# Reshaping a nanobody against a Pseudomonas AlpA family protein

The surface this nanobody covered ran from a helical patch, across short strands, and out onto the neighboring loops. It was rich in arginine, with hydrophobic side chains set among the charges, and it belonged to an AlpA family phage regulatory protein from Pseudomonas.

Target sequence, possibly one domain of the protein: MSQAEVTESQRTVDELLPTRLVEKATGLERQTLVRLPGFPRFVVLSMRADGRPAKIAWLKSEVDAWILARAAQRKPTQAPTEPA

Starting nanobody: QVQLVESGGGLVQTGGSLRLSCAASGRTSSIFEVGWFRQAPGKEREFVSSILWIQGETFYANSVKGRFTISRDNAKNTVYLQMNSLKAEDTAVYYCAAKTDPDSESDSEFGMDYWGQGTQVTVSS

Computed backbone of the complex, before any changes:
Amino acid sequence: MSQAEVTESQRTVDELLPTRLVEKATGLERQTLVRLPGFPRFVVLSMRADGRPAKIAWLKSEVDAWILARAAQRKPTQAPTEPA
Amino acid sequence: QVQLVESGGGLVQTGGSLRLSCAASGRTSSIFEVGWFRQAPGKEREFVSSILWIQGETFYANSVKGRFTISRDNAKNTVYLQMNSLKAEDTAVYYCAAKTDPDSESDSEFGMDYWGQGTQVTVSS
Repeated sequence: MSQAEVTESQRTVDELLPTRLVEKATGLERQTLVRLPGFPRFVVLSMRADGRPAKIAWLKSEVDAWILARAAQRKPTQAPTEPA
Repeated sequence: QVQLVESGGGLVQTGGSLRLSCAASGRTSSIFEVGWFRQAPGKEREFVSSILWIQGETFYANSVKGRFTISRDNAKNTVYLQMNSLKAEDTAVYYCAAKTDPDSESDSEFGMDYWGQGTQVTVSS
């Protein structure tokens, strides 16, 4: 019955990152990132009068989660393996 | 460092159709959005339609919804505007434009970084 039952982590306000910072955090250009499977989509912050997005950003938690997921998929070092 | 060339304009009768093309060259991988805009004589330039280059999401001015369709050829750096059920009020020079910096809060016209030279569309009764 503890309040630590994670209710607080689900309500923490995230951070919005501009494209430049997402590129810096991942080491990849935006045009590469948007083509990668599973990379998070941007969030629209405001619209132009004609209905097009005016300002976009990414959620930091989603970008961070993607980075961690990529790290979890890395393959072991390619050093030679001795046969048994 | 993106160049845009429009084509496909011409003379058509009311109720007819035309397909405009916008061929992009240069650093096309950096494109975020391509849009179509138009300017009739004596009027200000207005938004018609746009598409997010990679994501494919589309946007339309209310005056053209249901009549115009924007698309991109995945194999080419070309955006198309299919214009159906054309009306006299669609007569204008149509411009293609591209945005490459999604962080920009530029005061550039409609937020677009590069513009083509335009193609004339004339709708006669």

Every structure and binding outcome here came from computation, and none was measured. Residues are numbered sequentially along each chain, without an antibody numbering scheme.

At the start, the nanobody's CDR1 lay against target R30, F42 and I56, CDR2 reached from target Q31 to P53, and CDR3 extended toward target T19 and K55. A script chose the swaps, and each mutant was built on the running best and compared with it.

## K99R, E105D and M112A

In CDR3, K99 sat near the like charge of target R48, E105 rested against target K55, and M112 grazed target R52. Swapping them together was computed to be strongly unfavorable. The mutant had no reliable docked position, so there were no new contacts to interpret and no way to apportion blame. The starting design remained the running best.

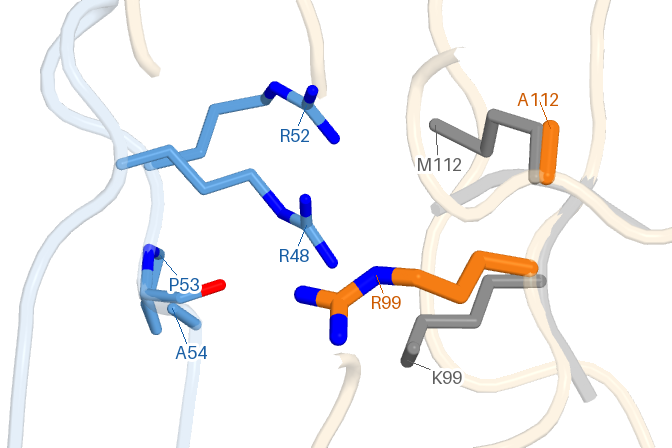
K99R and M112A laid onto the earlier pose near target R48, R52, P53 and A54, with old side chains gray, new ones orange and target residues blue. Only one of the repeated predictions is pictured each time, with dashes for its possible hydrogen bonds; a bond that most other predictions lack is treated as absent in the text.

## S30T

The backbone of S30, in CDR1, hydrogen-bonded to target R30. With threonine there, the modelled interface was essentially unchanged, and the swap was not kept. The same bond formed, as might be expected when a contact depends on the main chain.

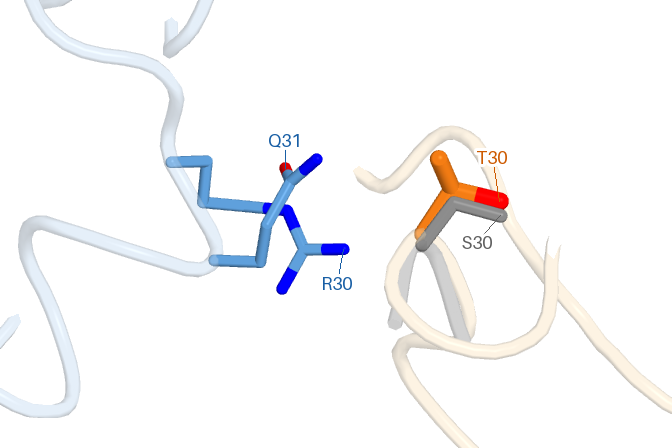
S30T beside target R30 and Q31.

## S30R, F110W and G111S

S30 was swapped again, this time with two CDR3 residues: F110, whose backbone bonded to target R52, and G111, which brushed target R48. By the model, this mutant was less likely to bind, and it was dropped.

The new arginine kept the backbone bond and reached target E23 and Q31, but brought positive charge close to the target's own R30. W110 made no lasting contact, while S111 still only brushed R48. Repulsion or the lost bond to R52 could have outweighed the gains.

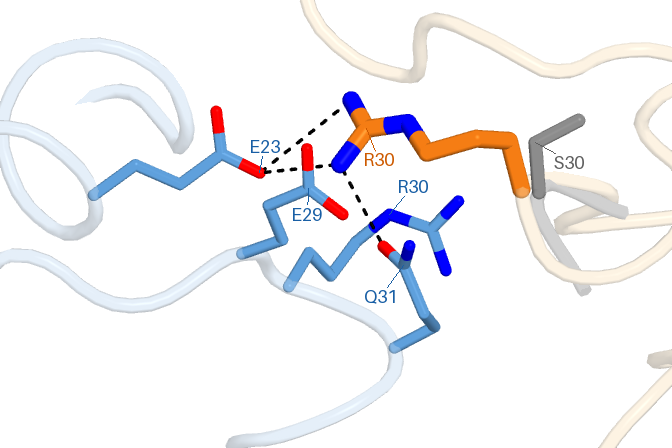
S30R among target E23, E29, R30 and Q31.

## D103E

D103 in CDR3 nestled against target P18 and T19, hydrogen-bonded to T19 and the R20 backbone, and formed a salt bridge with R20. Lengthening it was computed to be unfavorable, so aspartate stayed. Glutamate held on to T19 but lost P18 and R20. The extra methylene probably carried the charge past the spot where it could serve these neighbors together.

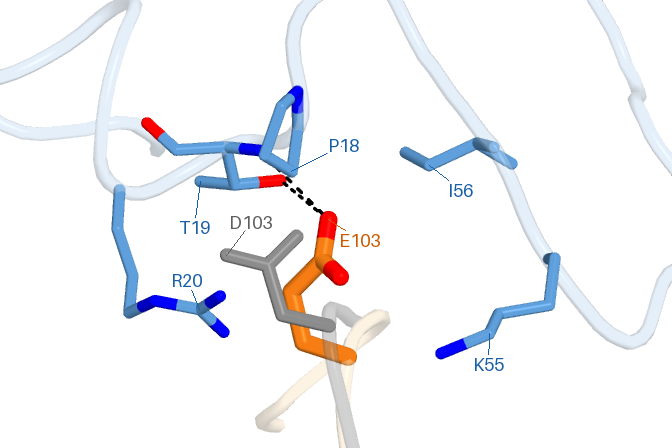
D103E with target P18, T19, R20, K55 and I56.

## Q55Y and F110G

Q55 in CDR2 leaned on target F42, and F110 offered its backbone to target R52. The modelled interface improved with these swaps, and the mutant became the running best.

Y55 spread across target V34, R41 and F42, a setting that suits a ring able to cover both hydrophobic groups and the flat face of an arginine. G110 preserved the backbone bond. Salt bridges also appeared from binder E57 to target R41 and from binder D107 to target R48. Tyrosine was a plausible contributor, though the swaps were not separated.

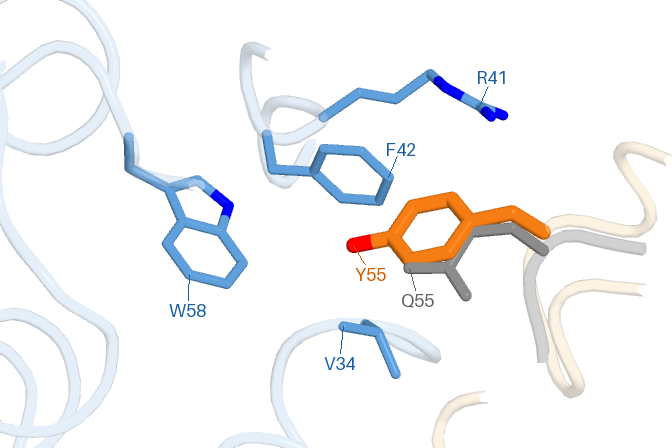
Q55Y against target V34, R41, F42 and W58.

## S29F, S106G and D107E

S29 in CDR1 only skimmed target Q31 and R35. In CDR3, both the S106 backbone and the D107 carboxylate engaged target R48. This mutant was more likely to bind, by the model, and all three swaps were carried forward.

F29 lay along target Q31, T32 and R35, with its backbone bonded to R35, and the backbone of binder T100 picked up target R30. Neither G106 nor E107 kept a steady contact. Better coverage of the helix may have more than repaid the losses at R48.

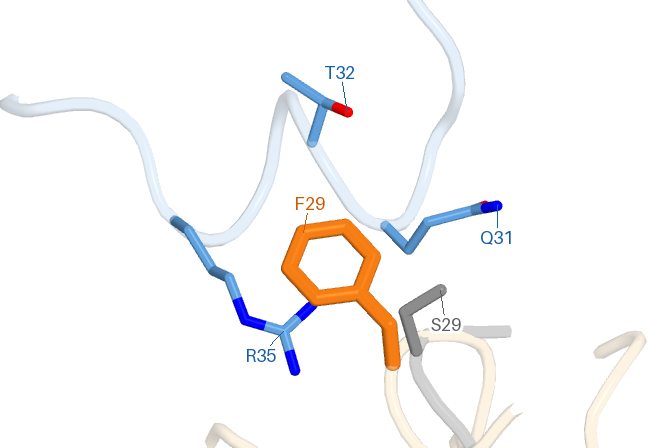
S29F beside target Q31, T32 and R35.

## F29S, Y55Q and G110F

These reversions removed the F29 ring from target Q31, T32 and R35, took Y55 off target V34, R41 and F42, and restored a side chain where the G110 backbone met target R52. The modelled interface deteriorated sharply, and the running best stood.

S29 and Q55 made only glancing contacts, whereas F110 kept the backbone bond. That suggested the missing rings mattered, without clearing the swap at 110.

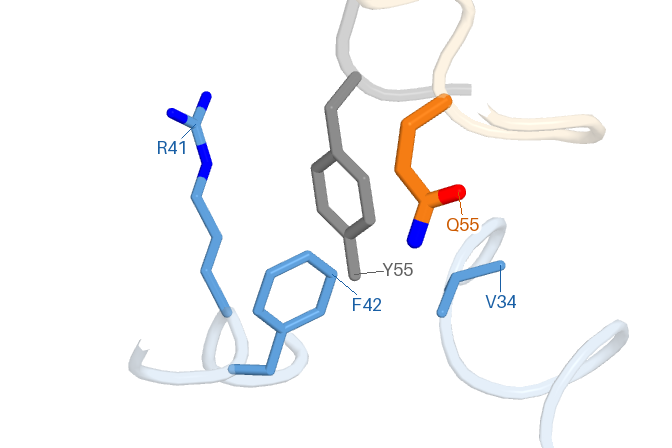
Y55Q near target V34, R41 and F42.

## K99R

In the running best, K99 of CDR3 made only faint contact with target A54. On its own, the swap to arginine was computed to be favorable, giving a new running best.

R99 hydrogen-bonded to the backbone of target P53 despite the nearby positive charge of R52. Binder D103 now met target K55 and the I56 backbone, giving up a bond to T19, and the backbone of binder S104 reached target R48. Arginine's longer reach may have helped seat CDR3 along the strand. The same swap had been in the first mutant, so its companions or the different background probably explained that result.

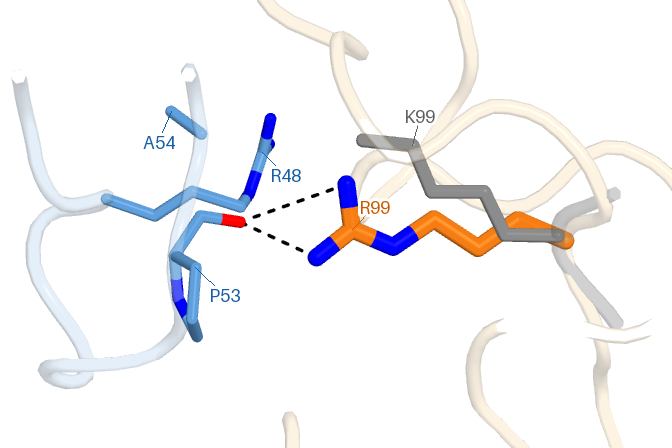
K99R near target R48, P53 and A54.

## I31F, F32M and P102T

In CDR1, I31 grazed target R30, while F32 sat against target R30, F42 and I56. P102 in CDR3 shared R30 and I56. The model rated this mutant far less likely to bind, and it was set aside.

F31 added little, and M32 lost R30. T102 kept proline's partners and bonded to target T19, but the bridge from binder E57 to target R41 disappeared. Replacing a flat ring and a rigid proline may have loosened the center of the interface.

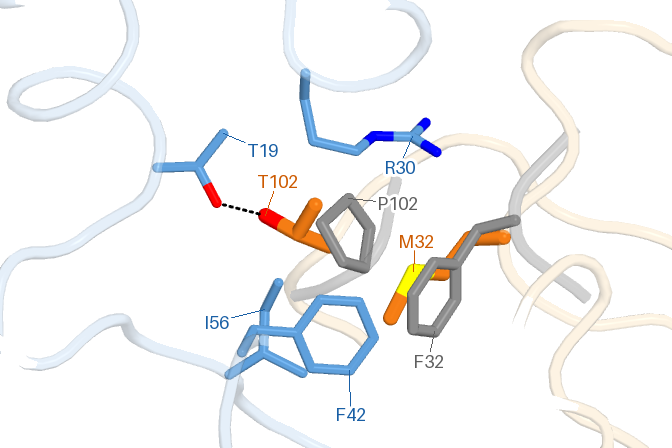
P102T and F32M with target T19, R30, F42 and I56.

## P102T and G110P

Here the swap of P102, which rested on target R30 and I56, was paired with one at G110, the backbone partner of target R52. The combination was computed to be highly unfavorable and was discarded.

The nanobody shifted on the target. T102 traded I56 for V34, and binder S30 and F32 both let go of target R30, although P110 still bonded to R52. Moving a proline changes the shapes a loop can adopt, so either swap could have displaced CDR3.

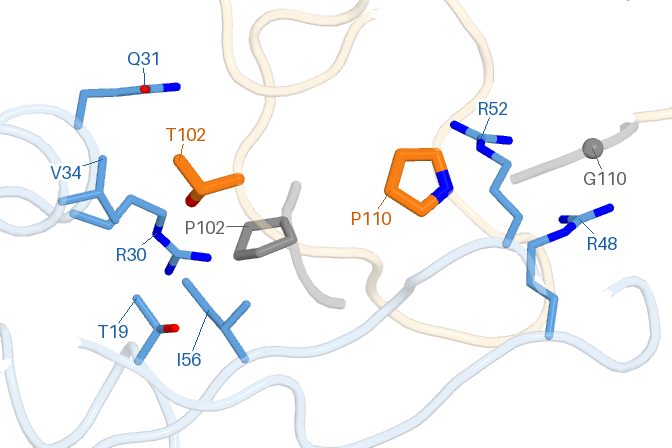
P102T and G110P with target T19, R30, Q31, V34, R48, R52 and I56.

## I54L

I54 in CDR2 fitted against V34 and R35 on the target helix. Its isomer leucine made the modelled interface deteriorate badly, so isoleucine stayed. L54 retained only R35. Other binder residues closed in on V34, while CDR1 lost contacts with target R30 and Q31. Hydrophobicity was little altered, which pointed to the position of the side chain's branch as the likely cause.

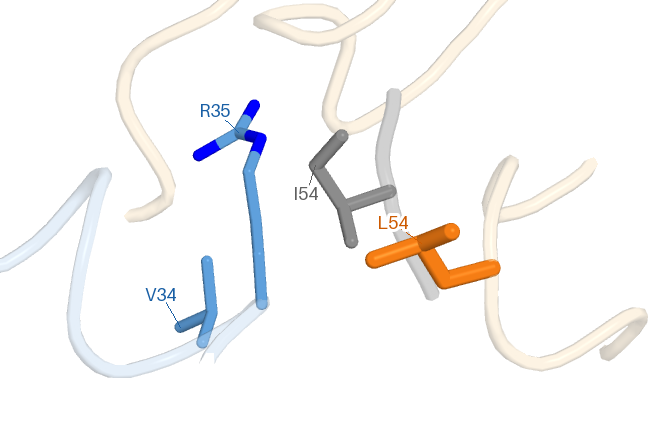
I54L against target V34 and R35.

## S50D

S50 in CDR2 lay just within reach of target R52. With aspartate in its place, the nanobody was much less likely to bind by the model, and the swap was rejected.

The aspartate pressed against R52 without forming a salt bridge. Binder F32 lost target R30, and binder D103 lost its packing against target K55. Confining an unpaired charge may have been costly, perhaps more so with binder E33 already serving R52.

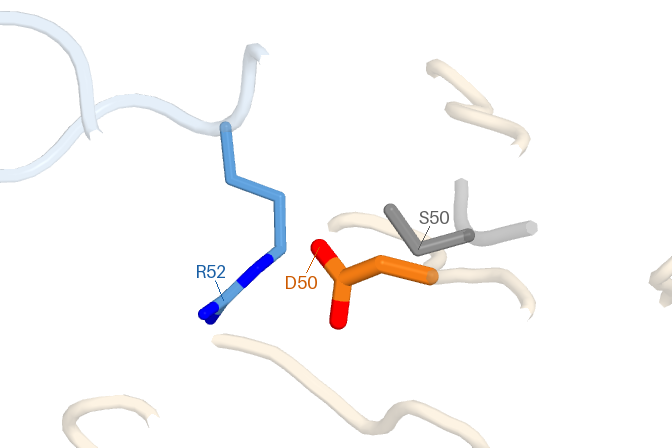
S50D next to target R52.

## F29S and Y55Q

This mutant removed the rings covering target Q31, T32 and R35 and target V34, R41 and F42, leaving G110 in place. It was computed to be unfavorable and was not adopted.

S29 hardly reached the helix, and Q55 kept only F42. Binder L52 also lost target F42, and binder E57 lost its bridge to target R41. The result supported the two aromatics as a pair, without showing which mattered more.

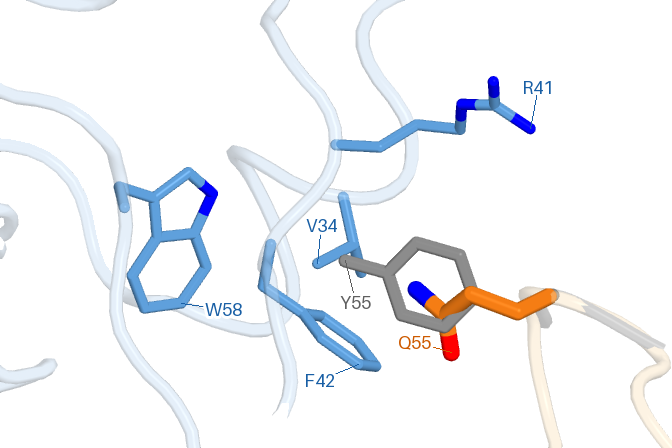
Y55Q with target V34, R41, F42 and W58.

## T28N

T28 in CDR1 had only a fleeting contact with target R35. The modelled interface deteriorated greatly with asparagine, and threonine was retained. N28 made no stable contact, and binder F29, F32 and I54 each lost part of their hold on the target helix. The old residue's contacts did not explain so large an effect, though threonine may have helped shape the loop.

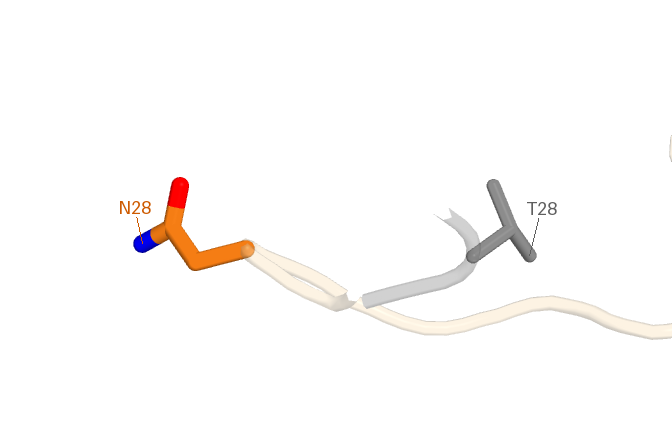
T28N, with the old binder laid onto the new pose and no target residue close enough to draw.

## E105T

E105 in CDR3 hydrogen-bonded to target S46 and lay against target A54 and K55. By the model, the threonine mutant was about as likely to bind, and the running best was left as it was. T105 gave up those contacts and merely brushed target R48, suggesting that glutamate contributed less than its contacts implied.

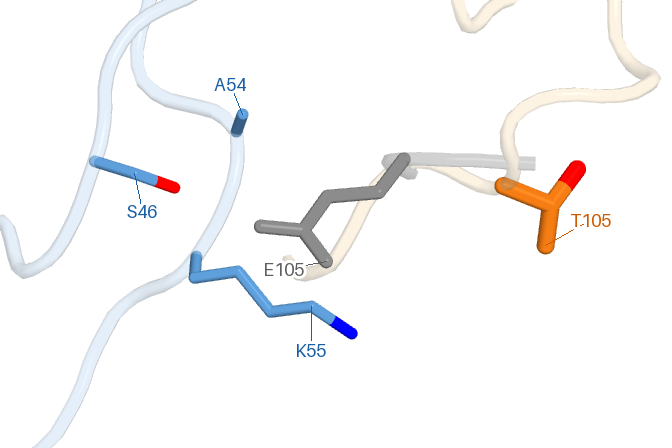
E105T near target S46, A54 and K55.

## F29S, F59L and P102L

F29 covered target Q31, T32 and R35, F59 in CDR2 lay over the target's G51, R52 and P53, and P102 met target R30 and I56. Replacing all three was computed to be very unfavorable, and none of the swaps was kept.

S29 retained only the backbone bond to R35, and L59 lost P53. L102 kept proline's partners, but binder F32 slipped off I56. Packing thinned in several places, so no single swap could be blamed.

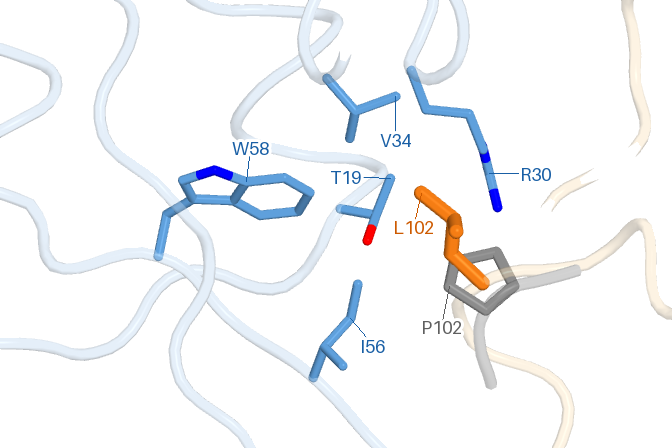
P102L among target T19, R30, V34, I56 and W58.

## What this target wants from a binder

The best design overall was the mutant made by K99R alone, which also carried S29F, Q55Y, S106G, D107E and F110G. By the model, it was far more likely to bind than the starting nanobody, and its interface was predicted with confidence.

Final nanobody: QVQLVESGGGLVQTGGSLRLSCAASGRTFSIFEVGWFRQAPGKEREFVSSILWIYGETFYANSVKGRFTISRDNAKNTVYLQMNSLKAEDTAVYYCAARTDPDSEGESEGGMDYWGQGTQVTVSS

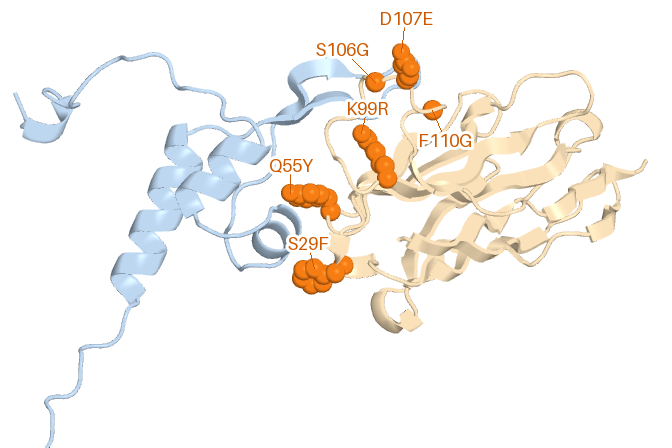
The final complex, with the target pale blue, the binder pale orange and side chains that differ from the start as orange spheres.

The predictions favored broad, well-fitted packing on this arginine-rich surface. That meant aromatic rings at binder positions 29 and 55, the first along target Q31, T32 and R35 and the second across target V34, R41 and F42, with isoleucine at 54 against target V34 and R35. Binder F32 and P102 at target R30 and I56, and binder F59 over target G51 to P53, also looked worth keeping, though they were only swapped alongside other residues.

Among polar groups, the predictions favored arginine at binder position 99, reaching the target P53 backbone, and the short aspartate at 103, which ended up paired with target K55. Binder E33 and E57 formed salt bridges with target R52 and R41. Positions 30 and 110 worked largely through their backbones, with serine or threonine tolerated at 30 and glycine sufficient at 110, and position 105 accepted threonine.

The predictions argued against adding aspartate at binder position 50 just because an arginine is near, and against removing the rings at 29 and 55 together. They also warned against treating similar residues as interchangeable, since I54L, D103E and T28N each lowered the predicted likelihood of binding.